# Side-chain replacements in a minibinder against a Planctomycetota flavoprotein

The starting design is a 74-residue minibinder with three helices, of which the second and third rest against the target, a flavoprotein domain-containing protein from a Planctomycetota bacterium.

Starting design: MDELEDYSAEELIEEIKKLFEEIIEKNSSERYKKFLKSVFQELIKYYKEFGSEDEELRDTLKDFAKFLREEVKQ

Target: MRTNTDIVVGVTGSAAAFKAVSIVSRLIKEGRRVEVVLTPAALKFVGSASFEGLTGRPVLSDFFTHQDQPIHVRLAERAGCLLIAPATAATVCKIAYGIADNLLVATALCFHTKPRFIAPAMEERMFMSGPVQRAIRLLESDGWRIIGPVEGRLASGKTAKGRLAEPEIIVKEVLSSLEGKA

Folding the sequences together gives this model.
């Protein structure tokens, strides 16, 4: 039996991908029905750690899983909103410029009027670069809510902006938005 | 309390191991336990490859330890 999905959570490939476990768990504890989509790169970090145990639903990573239907369109149709956390520089840029070469980006491009949240996580110089900043501005103009990134302390003692926003903050931002719909 | 802020990566891994053992004894869901084991195994694999001084890794271990502490309280 199919159920409605409140939130699709997209997970991309970085060490911060493990923080998505906390994010998804918190959303489920708040009573939300969550589906998880992994990029190919995320599978390298969390591939054997299936989110199925948290969500009770299949984890999706591939366009074609023996189905005739365009899965990315169907995900976007049934979901109430989309959260991408963590989002790499690559994912930010692909969405901004429409390069739908994986399931997550293709799904994101199908979200036209529903709430869309993206939480970047990347090295500071990448985040501050011209291309990434332009992509972020494009996402904002398209209606995406950017959450973070935040400052984090380096081994040198210097602080640098690029760390994933705290899972608690990400969840709060998303849930506030969804409650405003009621 | 931010005592985890002062933990080394090794201390965080030891804390995670302790919390994981508590969750396994408490939780009857084999699927959930298998999931948590897989997440921990991937974190350890990543730690062995990139070492204890990776700021993103240490931050991720801290976050995972916080997550497990909340799970133990459930």
């Amino acid at each position: 039996m199919r159920t409605n999905t409140d939130i699709v959570v997209g997970v991309t490939g970085s060490a911060a991908a493990f923080k998505a476990v906390s994010i998804v768990s918190r959303l489920i504890k708040e009573g939300r029905r969550v589906e998880v989509v992994l990029t190919p790169a995320a599978l390298k970090f969390v591939g054997s750690a299936s989110f199925e145990g948290l969500t009770g639903r299949p984890v999706l990573s591939d366009f074609f899983t023996h189905q005739d239907q365009p899965i990315h369109v169907r995900l976007a149709e049934r979901a109430g909103c989309l959260l991408i956390a963590p989002a790499t520089a690559a994912t930010v840029c692909k969405i901004a410029y429409g390069i739908a070469d994986n399931l997550l980006v293709a799904t994101a491009l199908c979200f036209h009027t529903k709430p869309r949240f993206i939480a970047p996580a990347m090295e500071e110089r990448m985040f501050m670069s011209g291309p990434v900043q332009r992509a972020i501005r494009l996402l904002e103009s398209d209606g995406w809510r950017i959450i973070g990134p935040v400052e984090g302390r380096l081994a040198s003692g210097k602080t640098a902006k690029g760390r994933l926003a705290e899972p608690e903050i990400i969840v709060k931002e998303v849930l506030s938005s969804l409650e405003g719909k009621a | 309390m931010d005592e985890l802020e002062d933990y080394s990566a090794e201390e965080l891994i030891e804390e995670i191991k302790k919390l994981f053992e508590e969750i396994i004894e408490k939780n009857s869901s084999e699927r959930y336990k298998k999931f948590l084991k897989s997440v921990f195994q991937e974190l350890i694999k990543y730690y062995k490859e990139f070492g204890s001084e990776d700021e993103e890794l240490r931050d991720t271990l801290k976050d995972f330890a916080k997550f497990l502490r909340e799970e133990v309280k459930q």

Helix 2 of the binder lies along a largely uncharged surface that includes target F18, V21, F45 and the stretch from A49 to L54. Helix 3 reaches from the target loop at L154 and A155 across a more charged region containing K19, K29, R163, E166 and E168. All structures and outcomes here are computed rather than measured, with each effect drawn from a comparison of modelled interfaces.

## Design 1: A9M

Is the effect of A9M on interface affinity enhancing, neutral or detrimental?

Prediction: Neutral. Binder position 9, in helix 1, makes no lasting contact with the target as either alanine or methionine, so the longer side chain apparently has nothing to grip. Binder Y32 loses its contact with target L54. The starting design is kept.

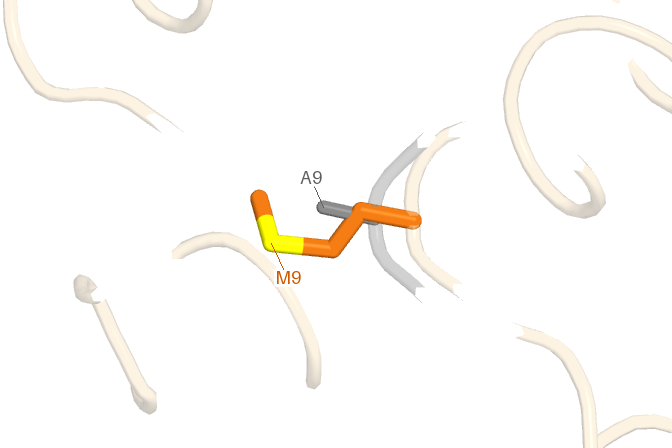
A9M, with the old side chain in gray and the new in orange; target residues, blue in close-ups, are too distant to appear. These views use one predicted model apiece and draw its polar contacts as dashes; only those that persist from model to model count as bonds in the text.

## Design 2: F35S

Which bin does F35S fall into: stronger binder, weaker binder or no change?

Prediction: Stronger binder. In helix 2, the phenylalanine lies against target V21, A49, S50, F51 and L54. Serine sits against G53 and L54 and hydrogen-bonds to the backbone of A49, G53 and L54. Elsewhere, binder E56 gains a hydrogen bond to target S14, while binder F67 leaves target V21. The exposed backbone here seems to suit a small hydroxyl-bearing side chain better than a bulky ring. F35S is carried forward.

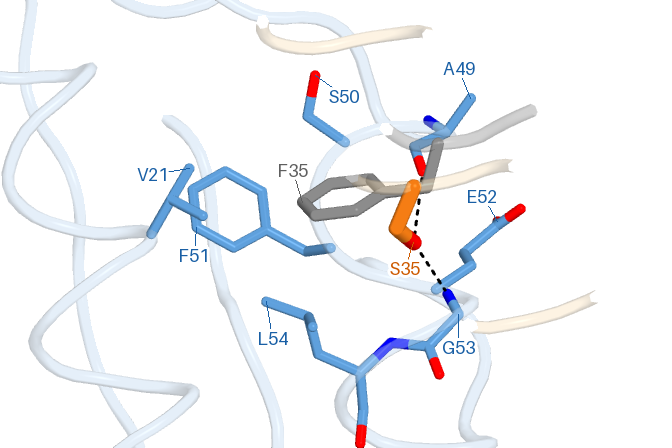
F35S beside target V21 and the stretch from A49 to L54.

## Design 3: V39L

What's the binding verdict on V39L?

Prediction: Unfavorable, with weaker binding. Valine in helix 2 touches target V21 and S50, and leucine reaches F18 as well. However, binder E42 loses contact with target F18, binder T60 with target K19, and binder E56 its hydrogen bond to target S14. The larger side chain may disturb how the helices settle. Valine stays.

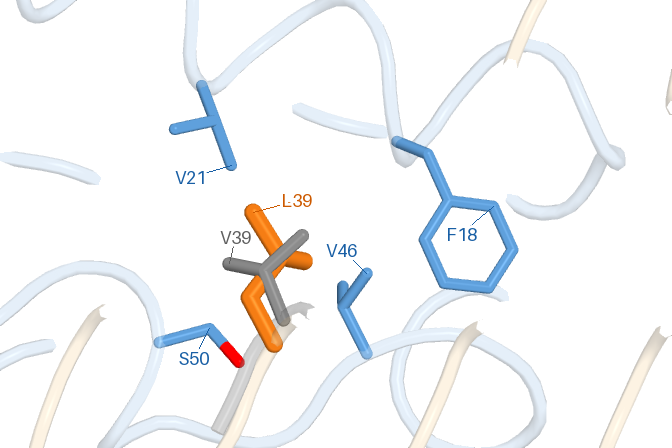
V39L among target F18, V21, V46 and S50.

## Design 4: K62S

How would you classify the effect of K62S on affinity: enhancing, neutral or detrimental?

Prediction: Neutral. The lysine in helix 3 holds a positive charge near target R163, whereas serine makes no stable contact. Binder D63 gains salt bridges to target K19 and R163 but leaves P167, and binder E56 loses its hydrogen bond to target S14. These gains and losses may cancel. K62S is not kept.

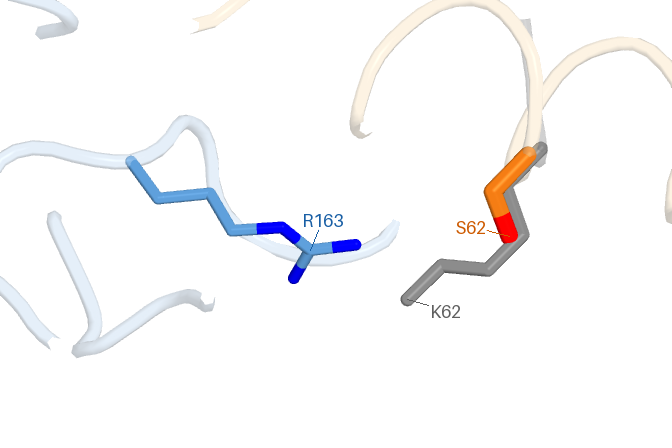
K62S near target R163.

## Design 5: R58Y

Does R58Y give a stronger binder, a weaker binder or no change?

Prediction: Stronger binder. The arginine in helix 3 has no consistent partner on the target, but tyrosine rests against target A155. A flat, fairly rigid ring plausibly covers this loop better than a flexible charged chain. R58Y joins F35S in the best design so far.

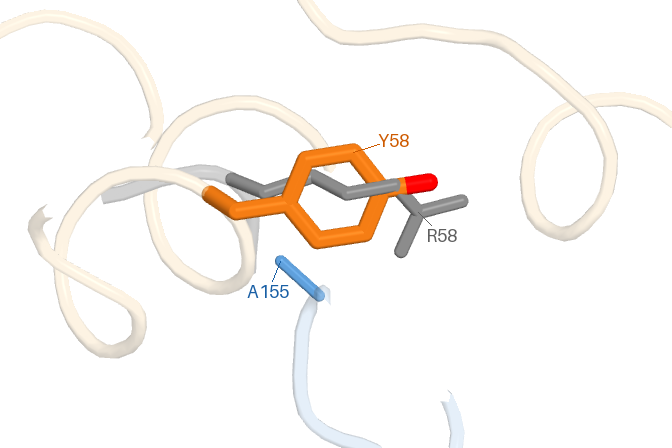
R58Y next to target A155.

## Design 6: V39L

With binder Y58 in place, what's the binding verdict on V39L?

Prediction: Unfavorable, with weaker binding. Leucine again adds target F18 to valine's contacts with V21 and S50, and its backbone now hydrogen-bonds to S50. Binder Y46 and F67 pick up target A15 and V21 respectively, while binder S35 loses its packing against target L54. The contacts alone do not explain the result, though the repeat suggests that leucine fits this space poorly. Valine is retained.

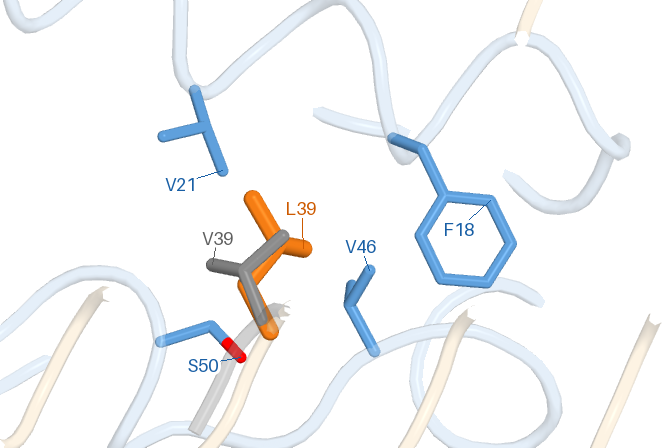
V39L in the Y58-containing binder, with target F18, V21, V46 and S50.

## Design 7: R31I+E42S+D54V+F67Q

Is R31I+E42S+D54V+F67Q enhancing, neutral or detrimental to affinity?

Prediction: Strongly detrimental. The variant cannot be placed reliably on the target, so only the old contacts offer clues. Binder R31 hydrogen-bonds to the backbone of target G53, and binder E42 to target S50 and the G47 backbone. Binder F67 covers target S22 and S25, while binder loop residue D54 only grazes target A15. Disrupting both contact helices at once may be too much, but no single replacement can be blamed. All are dropped.

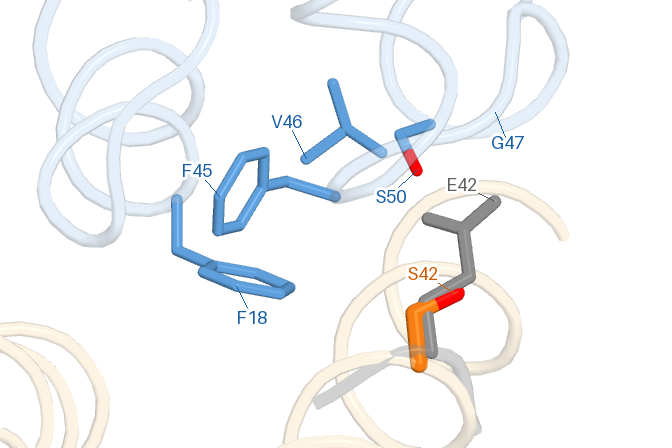
E42S with target F18, F45, V46, G47 and S50.

## Design 8: R31K+E42K+D54L+D59V

Where does R31K+E42K+D54L+D59V belong: stronger binder, weaker binder or no change?

Prediction: Much weaker binder. No trustworthy arrangement of the complex emerges. Binder position 31 stays positive, but position 42 reverses charge and can no longer accept hydrogen bonds from target G47 and S50. Position 54 of the binder turns hydrophobic, and valine cannot reproduce the salt bridge from binder D59 to target K19. The polar losses are plausible causes, although none is isolated. The set is discarded.

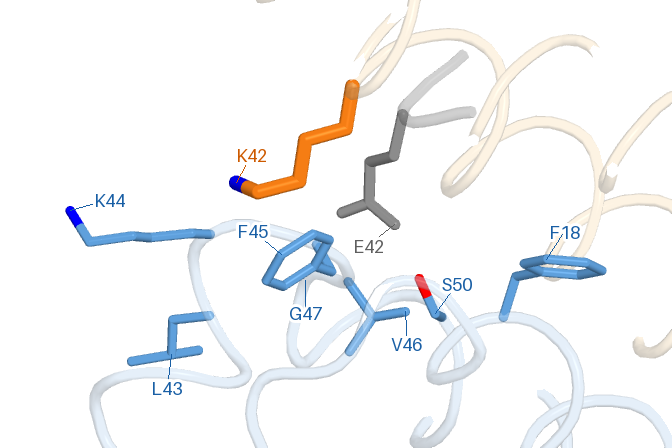
E42K with target F18, S50 and the stretch from L43 to G47.

## Design 9: N27V+L43V+E55D+T60A

What's the verdict on binding for N27V+L43V+E55D+T60A?

Prediction: Favorable, with stronger binding. Binder loop position 27 stays clear of the target, and V43 in helix 2 touches target F18 as leucine does. In helix 3, D55 keeps the contact with target L154 and the hydrogen bond to the A155 backbone. Binder A60 retains target F18 but gives up threonine's contacts with A15 and K19.

Elsewhere, binder D6 gains a salt bridge to target R153, and binder S35 and S38 meet target S50. Shorter side chains may let the helices sit closer, but the credit belongs to the group. All four are carried forward.

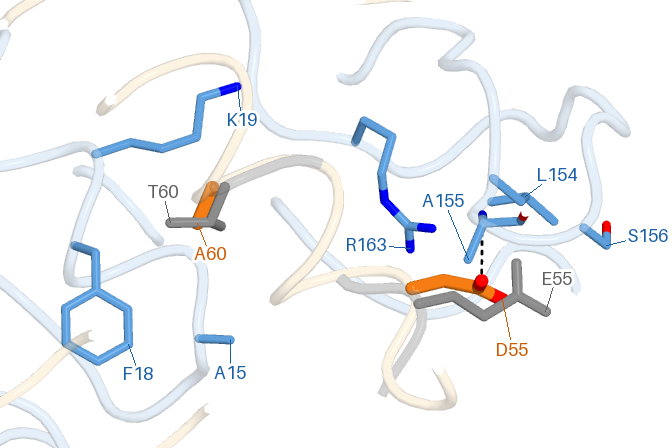
E55D+T60A with target A15, F18, K19, L154, A155, S156 and R163.

## Design 10: E5Q+Y46H+Y58F+K62D

How does E5Q+Y46H+Y58F+K62D rate for affinity: enhancing, neutral or detrimental?

Prediction: Detrimental. The backbone of binder loop residue E5 hydrogen-bonds to target R153, which Q5 only brushes. Binder H46 keeps target F18 and F45 and adds a hydrogen bond to the K44 backbone, while binder F58 keeps tyrosine's contacts. Binder D62 trades lysine's hydrogen bond to the target R153 backbone for a salt bridge with that residue. Among other shifts, binder L57 leaves target F18. With gains as well as losses, the contacts give no clear cause. None of these replacements is kept.

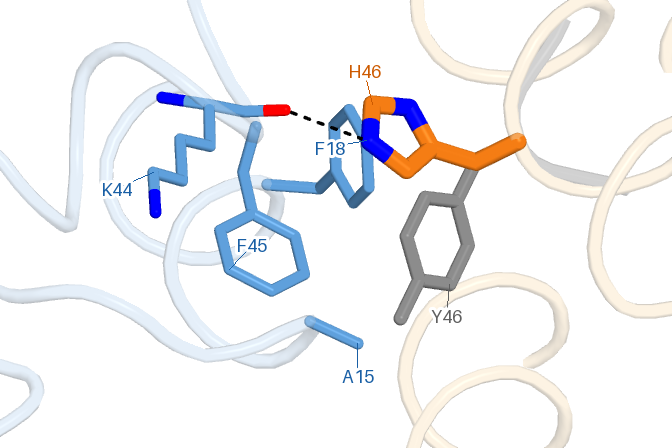
Y46H beside target A15, F18, K44 and F45.

## Design 11: D55L

Which bin fits D55L: stronger binder, weaker binder or no change?

Prediction: Weaker binder. Leucine still touches target L154 but cannot make aspartate's hydrogen bond to the A155 backbone. Binder Y58 also slips off target R153 and L154, although binder D59 gains a salt bridge to target R163. The carboxylate probably fastens the start of helix 3 to this loop. Aspartate stays.

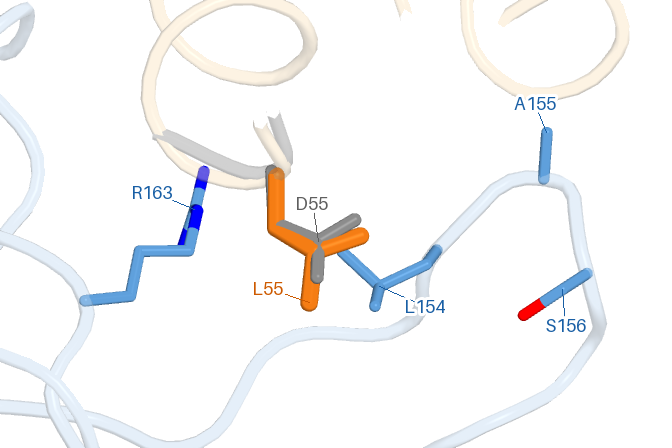
D55L against target L154, A155, S156 and R163.

## Design 12: S35K+V43T

What's the binding verdict on S35K+V43T?

Prediction: Very unfavorable, with much weaker binding. The variant finds no dependable position on the target. In the best design so far, binder S35 tucks against the target backbone at A49, G53 and L54, where a long, charged lysine may not fit. Threonine at binder position 43 would bring a hydroxyl to a nonpolar contact with target F18. Either change to helix 2 could contribute, and both are dropped.

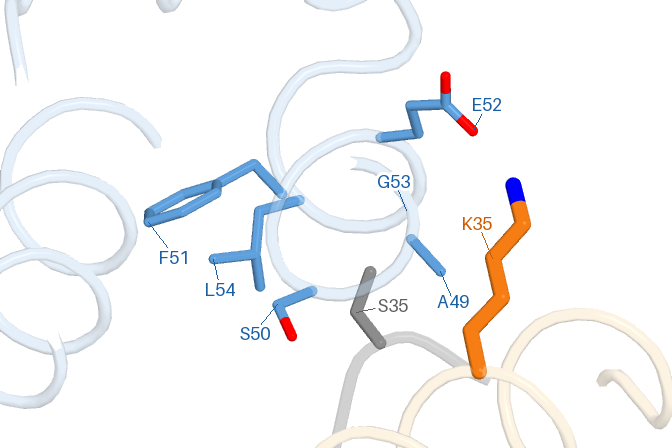
S35K, overlaid on the earlier design's pose, with target residues A49 to L54.

## Design 13: I23A+K73A

Is the effect of I23A+K73A on affinity enhancing, neutral or detrimental?

Prediction: Enhancing. Neither binder position 23 in helix 1 nor 73 in helix 3 engages the target, before or after. Binder V39 exchanges packing against target S50 for a hydrogen bond from its own backbone, and binder S35 loses its hydrogen bond to target L54. These shifts do not explain the gain, which may be indirect. Both alanines are carried forward.

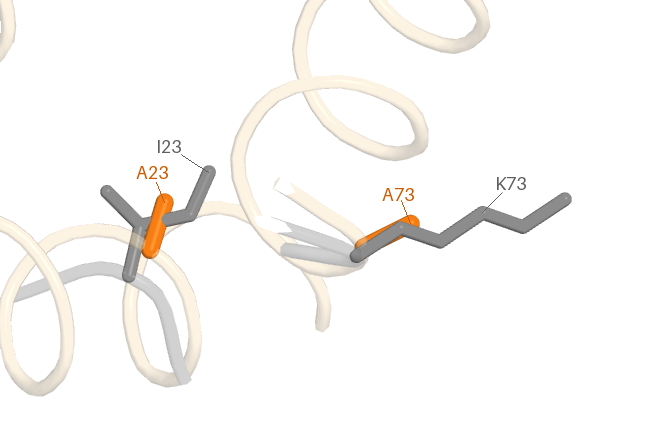
I23A+K73A, with no target residue near enough to be shown.

## Design 14: V43T+E56M+L57V+F67L

Does V43T+E56M+L57V+F67L make a stronger binder, a weaker binder or no change?

Prediction: Much weaker binder. Binder T43 only skims target F18, and binder V57 loses that ring altogether. Methionine at binder position 56 still touches target A16 but lacks glutamate's hydrogen bonds to S14 and the A15 backbone. Binder L67 scarcely reaches target V21, S22 and S25, which phenylalanine covers. Contact thins at every replaced site, so the damage may well be shared. The set is rejected.

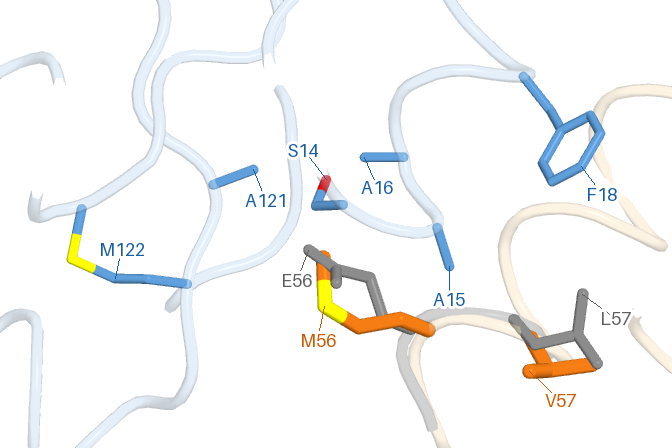
E56M+L57V with target S14, A15, A16, F18, A121 and M122.

## Design 15: E70R

What verdict does E70R earn for binding?

Prediction: Indifferent, with no real change. Glutamate near the end of helix 3 forms a salt bridge with target R26. Arginine lies against R26 instead, despite their like charges. The salt bridge may be worth little, as is common for exposed ones, or the new packing may offset its loss. Glutamate is retained.

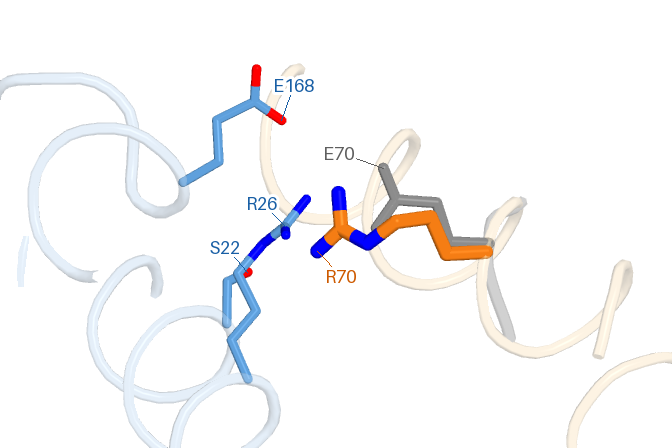
E70R near target S22, R26 and E168.

## Design 16: S35N+D63S

How would you classify S35N+D63S for affinity: enhancing, neutral or detrimental?

Prediction: Detrimental. Serine at binder position 35 hydrogen-bonds to the target backbone at A49 and G53, whereas asparagine does so at S50, F51, G53 and L54. Binder S63 keeps target K19 but loses aspartate's contact with P167 and hydrogen bond to S22. Binder E56 and L57 also let go of target S14 and F18 respectively. The cause could be added bulk at 35, lost contacts at 63, or both. Neither replacement is kept.

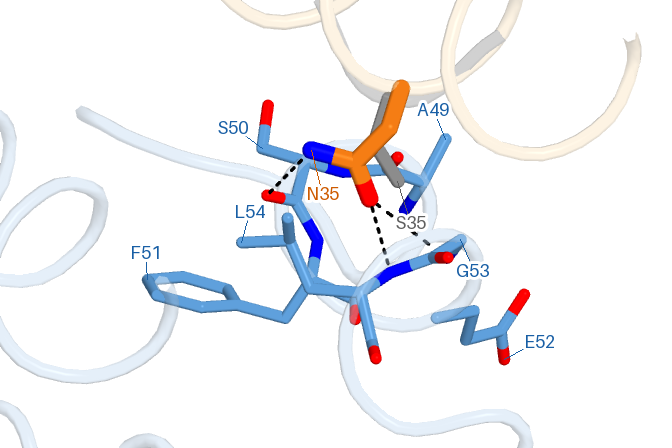
S35N alongside the target stretch from A49 to L54.

## Design 17: S29N

Where would you sort S29N: stronger binder, weaker binder or no change?

Prediction: No change. This binder loop position has no regular target partner with either side chain. Nearby, binder R31 loses its hydrogen bond and packing with target G53, which suggests that this contact is dispensable. Serine stays.

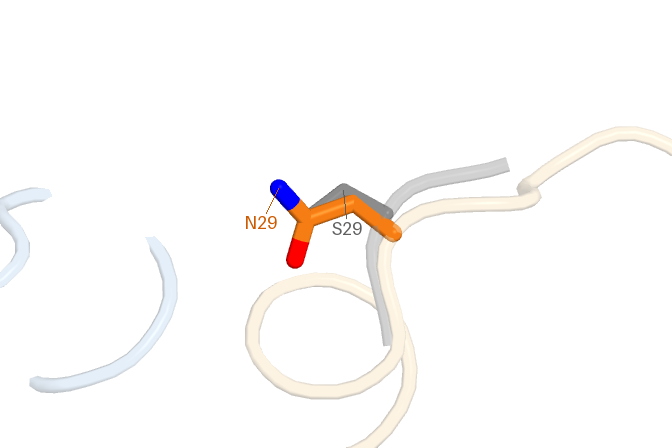
S29N, with no target residue within drawing range.

## Design 18: E5D

What's the binding verdict on E5D?

Prediction: Indifferent, with no real change. Binder loop residue E5 hydrogen-bonds through its backbone to target R153, while aspartate simply rests against that residue. The negative charge is preserved, and the two arrangements appear interchangeable. E5D is not adopted.

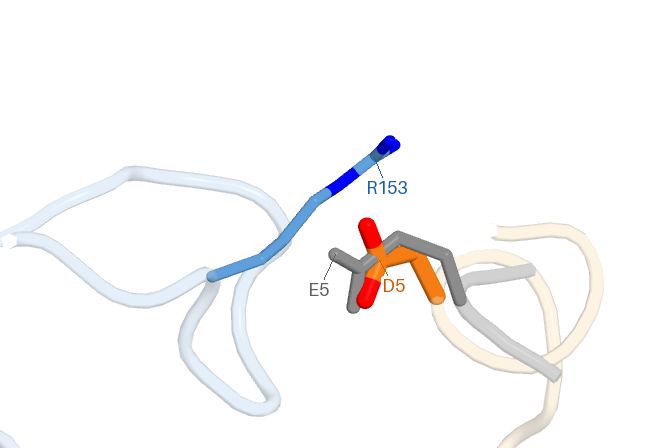
E5D next to target R153.

## The final design

The best design overall is design 13, which carries I23A+N27V+F35S+L43V+E55D+R58Y+T60A+K73A. It is predicted to bind far better than the starting design, and its interface is modelled with confidence.

Final sequence: MDELEDYSAEELIEEIKKLFEEAIEKVSSERYKKSLKSVFQEVIKYYKEFGSEDDELYDALKDFAKFLREEVAQ

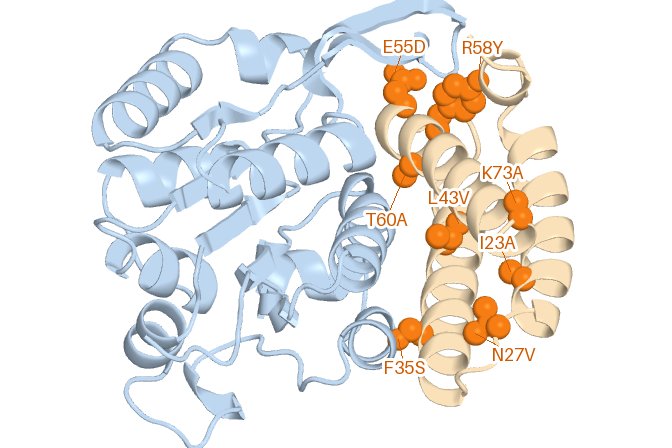
The whole final complex, with the target in pale blue, the binder in pale orange and side chains that differ from the start as orange spheres.

## What this target wants from a binder

Along helix 2, the predictions favor compact side chains and hydrogen bonds to exposed target backbone. Serine at binder position 35 suits the target stretch from A49 to L54, and valine is preferred to leucine at binder position 39. Binder S38 and E42 hydrogen-bond around target S50. Target F18 is surrounded by binder V43, Y46, L57 and A60, which suggests a need for nonpolar surface there, although the evidence comes only from combined replacements.

Along helix 3, the predictions favor a carboxylate at binder position 55 for the target A155 backbone, and tyrosine at 58 to cover target R153 to A155. With less certainty, they support keeping binder E56 for target S14 and A15, binder D59 and D63 around target K19, and binder F67 over target V21, S22 and S25.

Charge changes at binder positions 62 and 70, made alone, have little predicted effect, whereas a pair of alanines away from the interface helps. The predictions argue against extra bulk at binder positions 35 and 39, against leucine in place of the hydrogen-bonding D55, and against removing several polar anchors at once.